The binder covers a mixed surface on its target, a transposase zinc-ribbon domain-containing protein from Desulfovibrionaceae: a strand open to backbone pairing, beside helices bearing hydrophobic and acidic side chains. The binder is a 121-residue nanobody, numbered sequentially rather than by an antibody scheme. Nothing here is measured; structures and binding effects alike are computational predictions.

Target sequence: MWGSSSWKRSAQTTIPCKECKKPLTVKRSCQHVYMECSHCGKKSDIAAYLREMDDALEAFMEGVYCDRV

Starting design: QVQLVESGGGVVQPGRSLRLSCAASGFTSGIPIMGWYRQAPGKQRELVARIRVYRGSTNYADSVKGRFTISRDNSKNTMYLQMNSLKPEDTAVYYCAALSLIGTSHVYSYWGQGTQVTVSS

Structure prediction before any mutation:
């Protein structure tokens, strides 16, 4: 994999899980980005959290673009 | 149809100012990240400025810090780059870029066609 950035495949966010309120983890598989609650085990598409973005999610998404090559 | 359309480029003398605009249309999701990149002849495309739309935080290349300001008009879905104290080394094609989604989970970048900025006496 090539890119101008070596962004992680996961990052811890401060965004609360809608069911248990514990912080979500953002993860990626190539360009597919999703949120996962480690407590509940639930996964959600990133579109559900675009308005709730914290700094961690924004930085993570920026790294996904840099890996396009 | 997704489009990014730049405007405001031109030829100016050193020390003068220009304001670039980028109008975004056709996006079905929000656009969490937008930015400006530039490419001078014989050089690679480089980041100039980027804005995280929902948080309002900005990031600038060292070569433009203090001279350029990125901003966004929420009501018009338009991003701006105010370029002050322009120098000959700022001469380049300037590209608007946006990071958004395809569907609900795939992150993708979109690019405009570019607008020429030329700084010369």
């Amino acid at each position: 994999m090539w890119g101008s950035s070596s962004w992680k495949r996961s990052a811890q966010t401060t965004i609360p899980c809608k069911e248990c309120k514990k912080p979500l983890t953002v993860k990626r598989s190539c360009q597919h980005v999703y949120m996962e609650c480690s407590h509940c085990g639930k996964k959600s598409d990133i579109a559900a959290y675009l308005r709730e973005m914290d700094d961690a999610l924004e930085a993570f998404m920026e790294g996904v673009y840099c890996d396009r090559v | 149809q997704v489009q990014l359309v730049e405007s405001g480029g031109g030829v100016v003398q050193p020390g003068r100012s220009l304001r670039l605009s980028c109008a975004a249309s056709g996006f079905t999701s929000g656009i969490p990240i937008m930015g400006w990149y530039r490419q001078a002849p014989g050089k690679q495309r480089e980041l100039v400025a980027r804005i995280r739309v929902y948080r309002g935080s900005t990031n600038y290349a060292d070569s433009v810090k203090g001279r350029f300001t990125i901003s966004r008009d929420n009501s018009k879905n338009t991003m701006y780059l105010q370029m002050n104290s322009l120098k000959p080394e700022d001469t380049a094609v300037y590209y608007c870029a946006a990071l958004s989604l395809i569907g609900t989970s795939h992150v993708y970048s979109y690019w405009g066609q570019g607008t020429q900025v030329t700084v010369s006496s």

At the start, the binder's CDR3 residues Thr104, Ser105 and Val107 make backbone hydrogen bonds with the target, while its Leu101 rests on target Ile46, Ala47 and Leu50. In CDR2, Arg50 and Arg52 form salt bridges to target Glu62 and Glu58, respectively. Each round changes the best binder so far, called the parent.

Round 1. Introduce Arg50→His and what you get is no real shift in predicted binding. The salt bridge to target Glu62 goes, and the histidine, along with binder Ile33, Tyr37 and Ala97, meets target Trp2. The new packing may offset the lost charge pair. The parent stays.

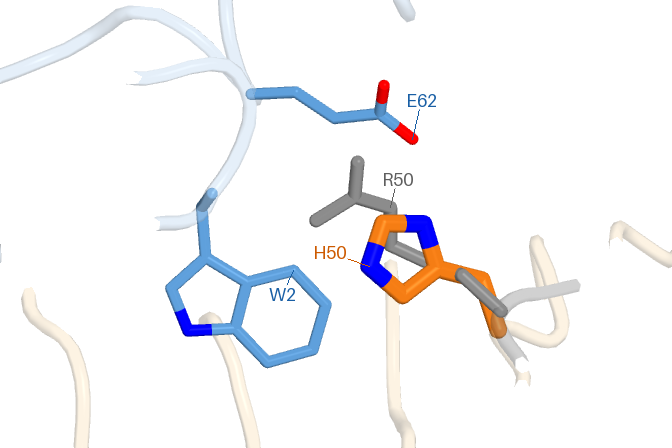
Arg50→His near target Trp2 and Glu62, with the old side chain gray, the new one orange and target residues blue. Here and below, any dashes link polar atoms that lie close in one sampled model; the text counts only contacts that most of the models share.

Round 2. The combination of Arg52→Lys, Ser105→Thr, Val107→Leu and Tyr108→Phe appears detrimental to predicted binding and is dropped. Though conservative, the changes involve the salt bridge to target Glu58, a hydrogen bond to target His32 and packing against target Val33, Met61 and Val64. The variant cannot be placed reliably, so the cause remains open.

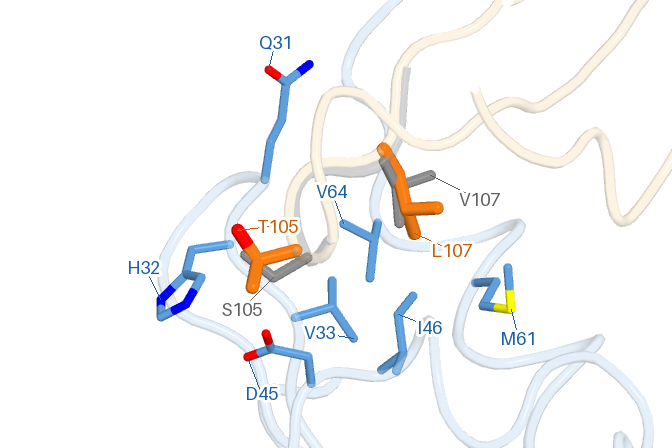
Val107→Leu and Ser105→Thr with target His32, Val33, Met61 and Val64.

Round 3. What Arg52→Pro, Arg55→Lys, His106→Leu and Tyr108→Ile do, basically, is reduce predicted binding, so the parent stands. Proline cannot keep the salt bridge to target Glu58, and leucine removes a polar ring from beside target Gln31 and His32. Either could matter, but the modelled complex is too uncertain to tell.

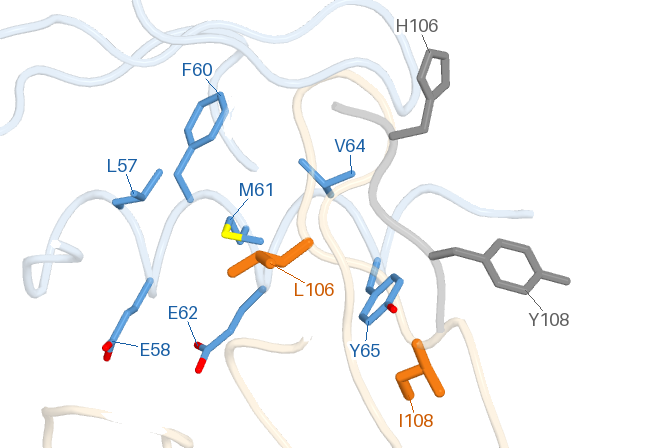
His106→Leu and Tyr108→Ile, laid onto the parent's pose, with target Glu58, Met61, Glu62 and Tyr65.

Round 4. The binder bearing Leu99→Met, Ser100→Phe, His106→Arg and Val107→Ser underperforms the parent in prediction and is set aside. In the parent's CDR3, Leu99 and Val107 both lean on target Met61. Polar serine plausibly suits this hydrophobic patch poorly, though there is no dependable structure to check.

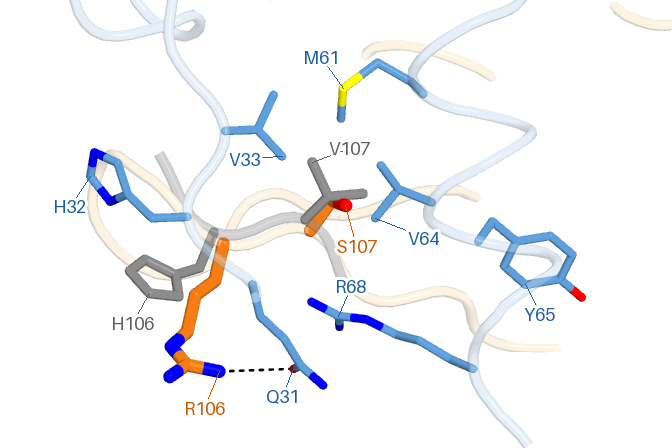
Val107→Ser and His106→Arg with target Gln31, His32, Val33 and Met61.

Round 5. Introduce Ile33→Leu and Thr104→Ser, and predicted binding stays about level. In CDR1, the isoleucine only grazes the target, whereas leucine settles against target Met53 and Glu58. Serine keeps the hydrogen bond to target Asp45 but loses packing on target Ala47 and the backbone bond to target Ile46. Gain and loss may cancel; neither change is kept.

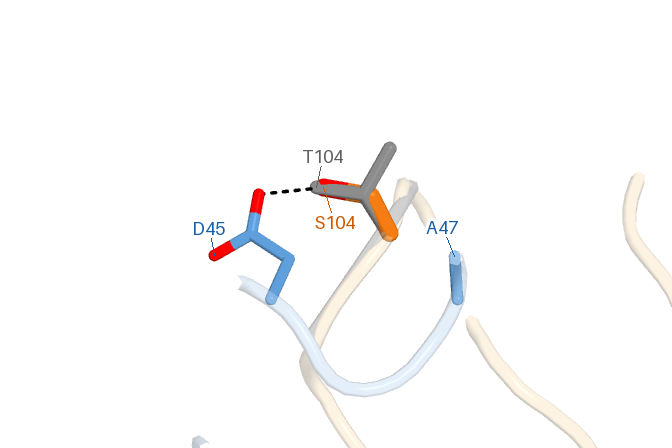
Thr104→Ser with target Asp45 and Ala47.

Round 6. Tyr108→Val appears inconsequential for predicted binding and is not adopted. The tyrosine just brushes target Gln31 and Arg68, and valine makes no lasting contact, suggesting that this CDR3 ring contributes little.

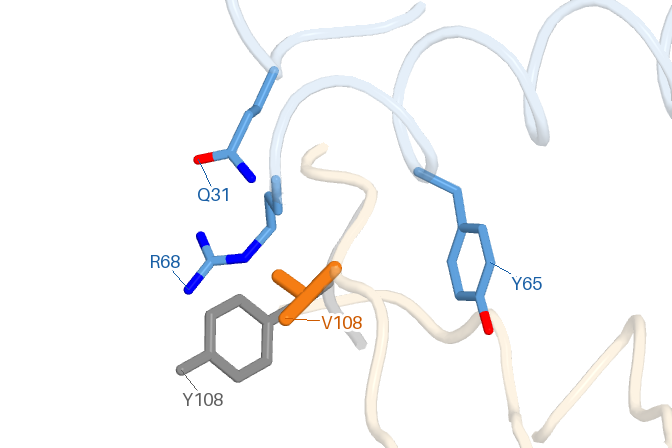
Tyr108→Val with target Gln31, Tyr65 and Arg68.

Round 7. What Arg55→Asn, Ser105→Asn, Val107→Leu and Tyr108→Glu do is leave predicted binding much as it was. Binder position 105 trades its hydrogen bond to target His32 for one to target Asp45, and the leucine adds target Ile46 to valine's contacts. Binder positions 55 and 108 remain peripheral. The parent stays.

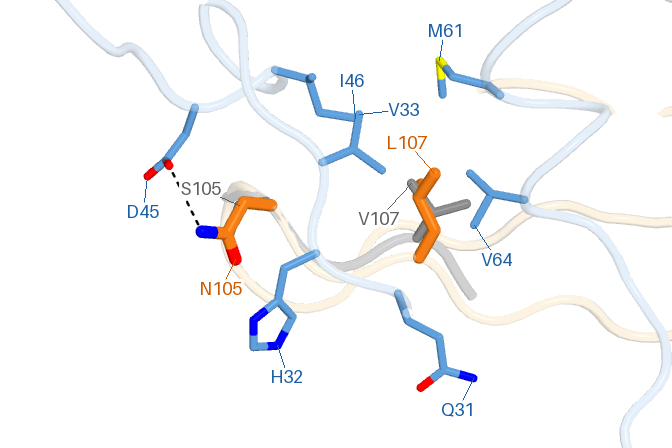
Val107→Leu and Ser105→Asn with target His32, Val33, Asp45 and Ile46.

Round 8. The binder bearing Arg55→Asn, Thr104→Ser, Ser105→Asn and Val107→Ile is predicted to perform like the parent. Its pose shifts, with Asn105 hydrogen-bonding to target His32 and Asp45, and Asn55 to the backbone of target Arg51. However, the serine lacks threonine's hydrogen bonds to target Asp45 and Ile46, and the isoleucine exchanges target Val64 for Ile46. Nothing carries forward.

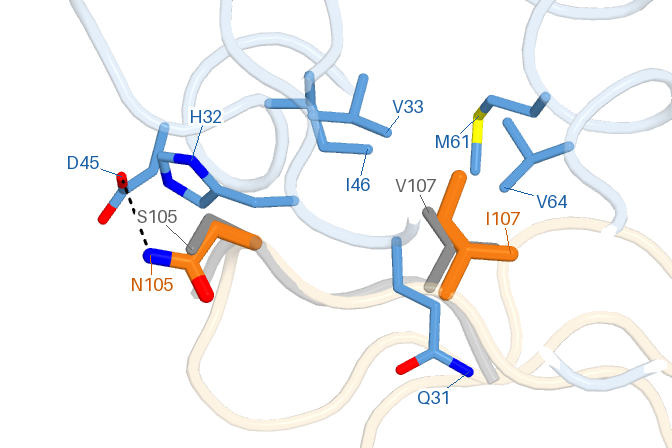
Val107→Ile and Ser105→Asn with target His32, Asp45, Ile46 and Val64.

Round 9. Introduce Ile33→Leu and Arg52→Asn and what you get is an improvement in predicted binding. The leucine again meets target Met53 and Glu58, while asparagine replaces the salt bridge to that glutamate with a hydrogen bond. Binder Arg50 now also lies against Glu58, and framework Tyr37 bonds to target Glu62. The fit along the acidic helix may be closer, though neither change is tested alone. This becomes the parent.

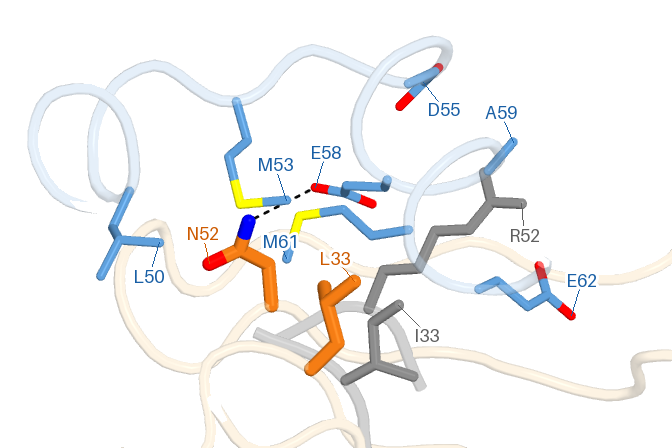
Arg52→Asn and Ile33→Leu with target Met53, Glu58 and Glu62.

Round 10. His106→Tyr appears to make little difference to predicted binding. The new CDR3 ring keeps contact with target His32 but leaves target Gln31, so one aromatic side chain seems able to stand in for the other. Histidine stays.

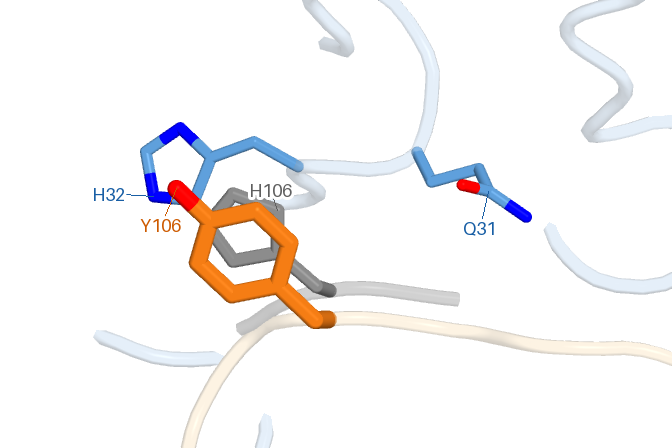
His106→Tyr with target Gln31 and His32.

Round 11. What Arg50→Met, Tyr54→Gln, Arg55→Tyr and Ser109→Tyr do is sharply reduce predicted binding. In this parent both arginines form salt bridges to target Glu58, Arg50 also pairs with target Glu62, and Tyr54 covers target Leu50 and Arg51. Removing two positive charges opposite an acidic helix is a likely cause, but no trustworthy pose confirms it. All four changes are dropped.

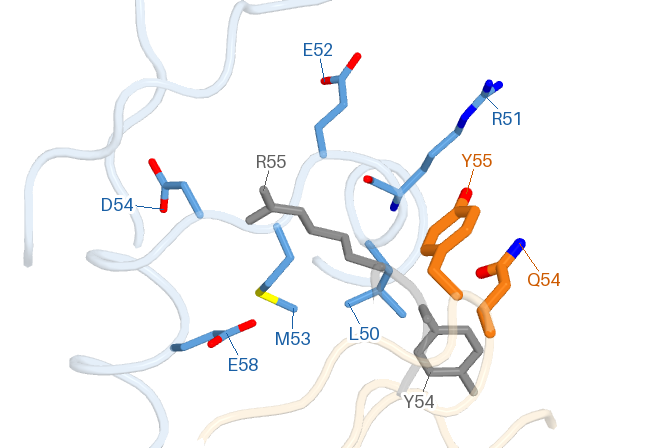
Arg55→Tyr and Tyr54→Gln with target Leu50, Arg51, Met53 and Glu58.

Round 12. The binder bearing Leu99→Val outperforms the parent in prediction and replaces it. Both side chains touch target Met61 and Glu62, so the local contacts do not explain the gain. Elsewhere, binder Asn59 gains a hydrogen bond to target Asp55, and binder Ser109 one to the backbone of target Val64. Perhaps the shorter side chain lets the binder settle differently.

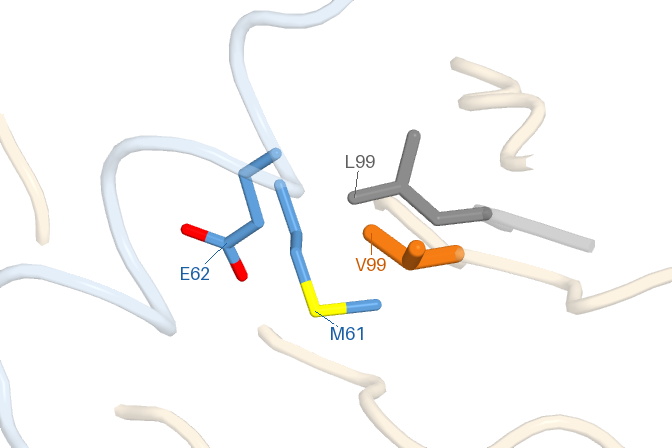
Leu99→Val with target Met61 and Glu62.

Round 13. Introduce Asn52→Arg, Arg55→Asn, Ala97→Trp and Ser105→Asn, and predicted binding improves. The restored Arg52 forms salt bridges to target Asp55 and Glu58 and bonds to the backbone of target Met53, apparently taking over from binder Arg55, whose replacement bonds to the backbone of target Arg51. Tryptophan reaches target Glu62, where alanine had no stable contact. Binder Asn105, whose amide can both donate and accept, adds hydrogen bonds to target His32 and Asp45. All four carry forward, their contributions unseparated.

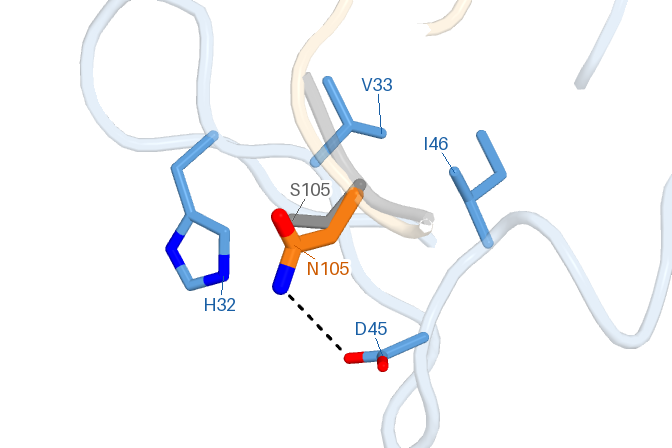
Ser105→Asn with target His32, Val33, Asp45 and Ile46.

Round 14. The set Tyr54→Lys, Thr104→Ser, Val107→Leu and Tyr108→Arg appears detrimental to predicted binding and is discarded. The serine loses backbone bonds to target Ile46 and Ala47, and its neighbour Asn105 lets go of target Asp45. Lysine still lies on target Leu50 and Arg51, but loses a backbone hydrogen bond and brings like charges together. Leucine keeps valine's partners, and the new arginine reaches target Asp67 and Arg68. Looser CDR3 pairing is one possible cause.

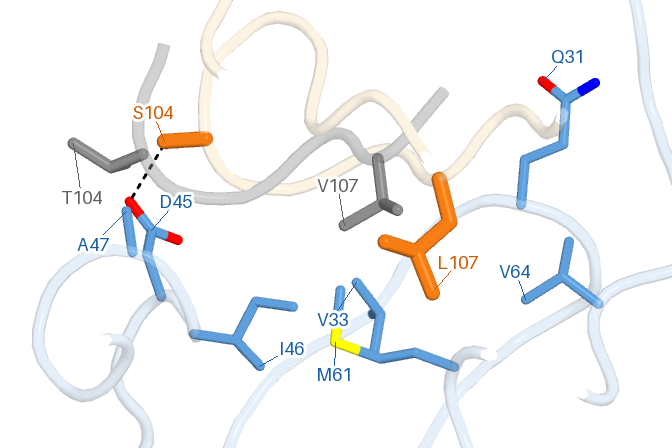
Val107→Leu and Thr104→Ser with target Val33, Asp45, Ile46 and Ala47.

Round 15. What Gly30→Ser, Pro32→Ile, His106→Tyr and Tyr108→Glu do, basically, is boost predicted binding. In CDR3, the new tyrosine and glutamate both hydrogen-bond to target Gln31, where their predecessors only packed. In CDR1, serine makes no stable contact and isoleucine takes proline's place on target Leu50. Binder Arg50 and Asn59 regain bonds to target Glu62 and Asp55 that lapsed in round 13, though binder Asn55 loses its bond to target Arg51. The richer polar network may explain the gain, and this becomes the parent.

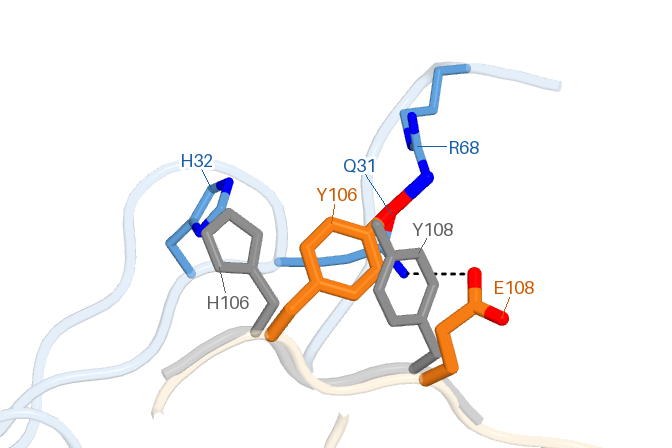
His106→Tyr and Tyr108→Glu with target Gln31, His32 and Arg68.

Round 16. The binder bearing Val107→Leu is predicted to underperform the parent. Leucine meets the same target residues, Gln31, Val33, Met61 and Val64, but binder Leu101 loses target Ile46. New contacts with target Met61 and Trp2 elsewhere do not compensate. The extra bulk may disturb the loop, a cost that accompanying changes could have masked in round 7. Valine stays.

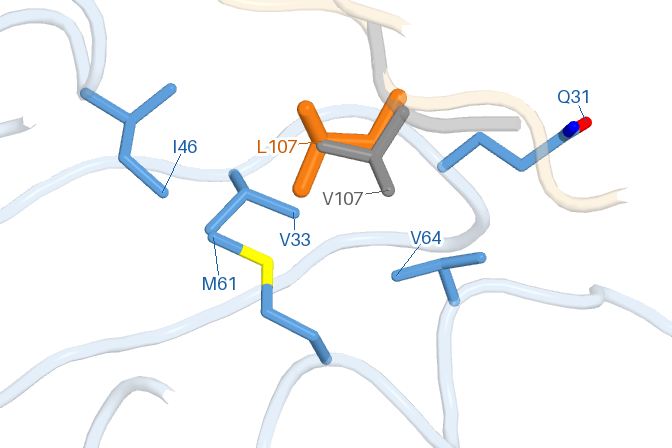
Val107→Leu with target Gln31, Val33, Ile46, Met61 and Val64.

The best design overall comes from round 15: QVQLVESGGGVVQPGRSLRLSCAASGFTSSIILMGWYRQAPGKQRELVARIRVYNGSTNYADSVKGRFTISRDNSKNTMYLQMNSLKPEDTAVYYCWAVSLIGTNYVESYWGQGTQVTVSS

It carries Gly30→Ser, Pro32→Ile, Ile33→Leu, Arg55→Asn, Ala97→Trp, Leu99→Val, Ser105→Asn, His106→Tyr and Tyr108→Glu. It is predicted to bind far better than the start, with moderate confidence in the modelled interface.

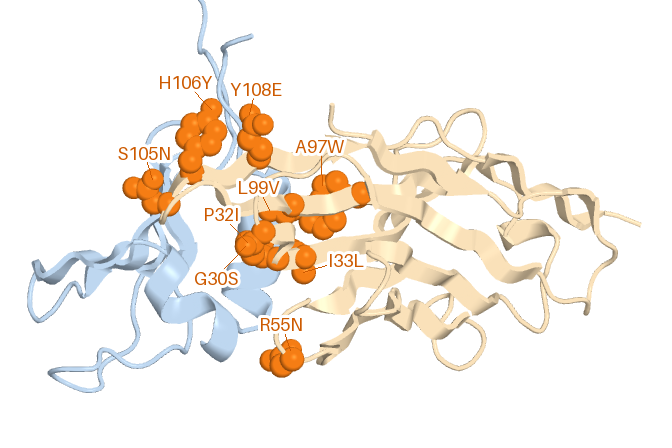
The final complex, target pale blue and binder pale orange, with side chains that differ from the start as orange spheres.

The predictions favor a binder whose CDR3 backbone at positions 104, 105 and 107 pairs with the target, supported by hydrophobic side chains: Leu101 against target Ile46, Ala47 and Leu50, and compact valines at 99 and 107 against target Met61. Around these they favor hydrogen-bonding groups, with Thr104 and Asn105 facing target Asp45, and Tyr106 and Glu108 facing target Gln31, although the last three are adopted only as parts of larger sets. Opposite target Asp55, Glu58 and Glu62, the preferred design places arginines at 50 and 52, polar Tyr37 and Asn59, and packing from Leu33 and Trp97, while its Tyr54 covers target Leu50 and Arg51. The predictions argue against enlarging binder Val107 to leucine and, less directly, against stripping positive charge from CDR2 or loosening the backbone pairing around binder Thr104.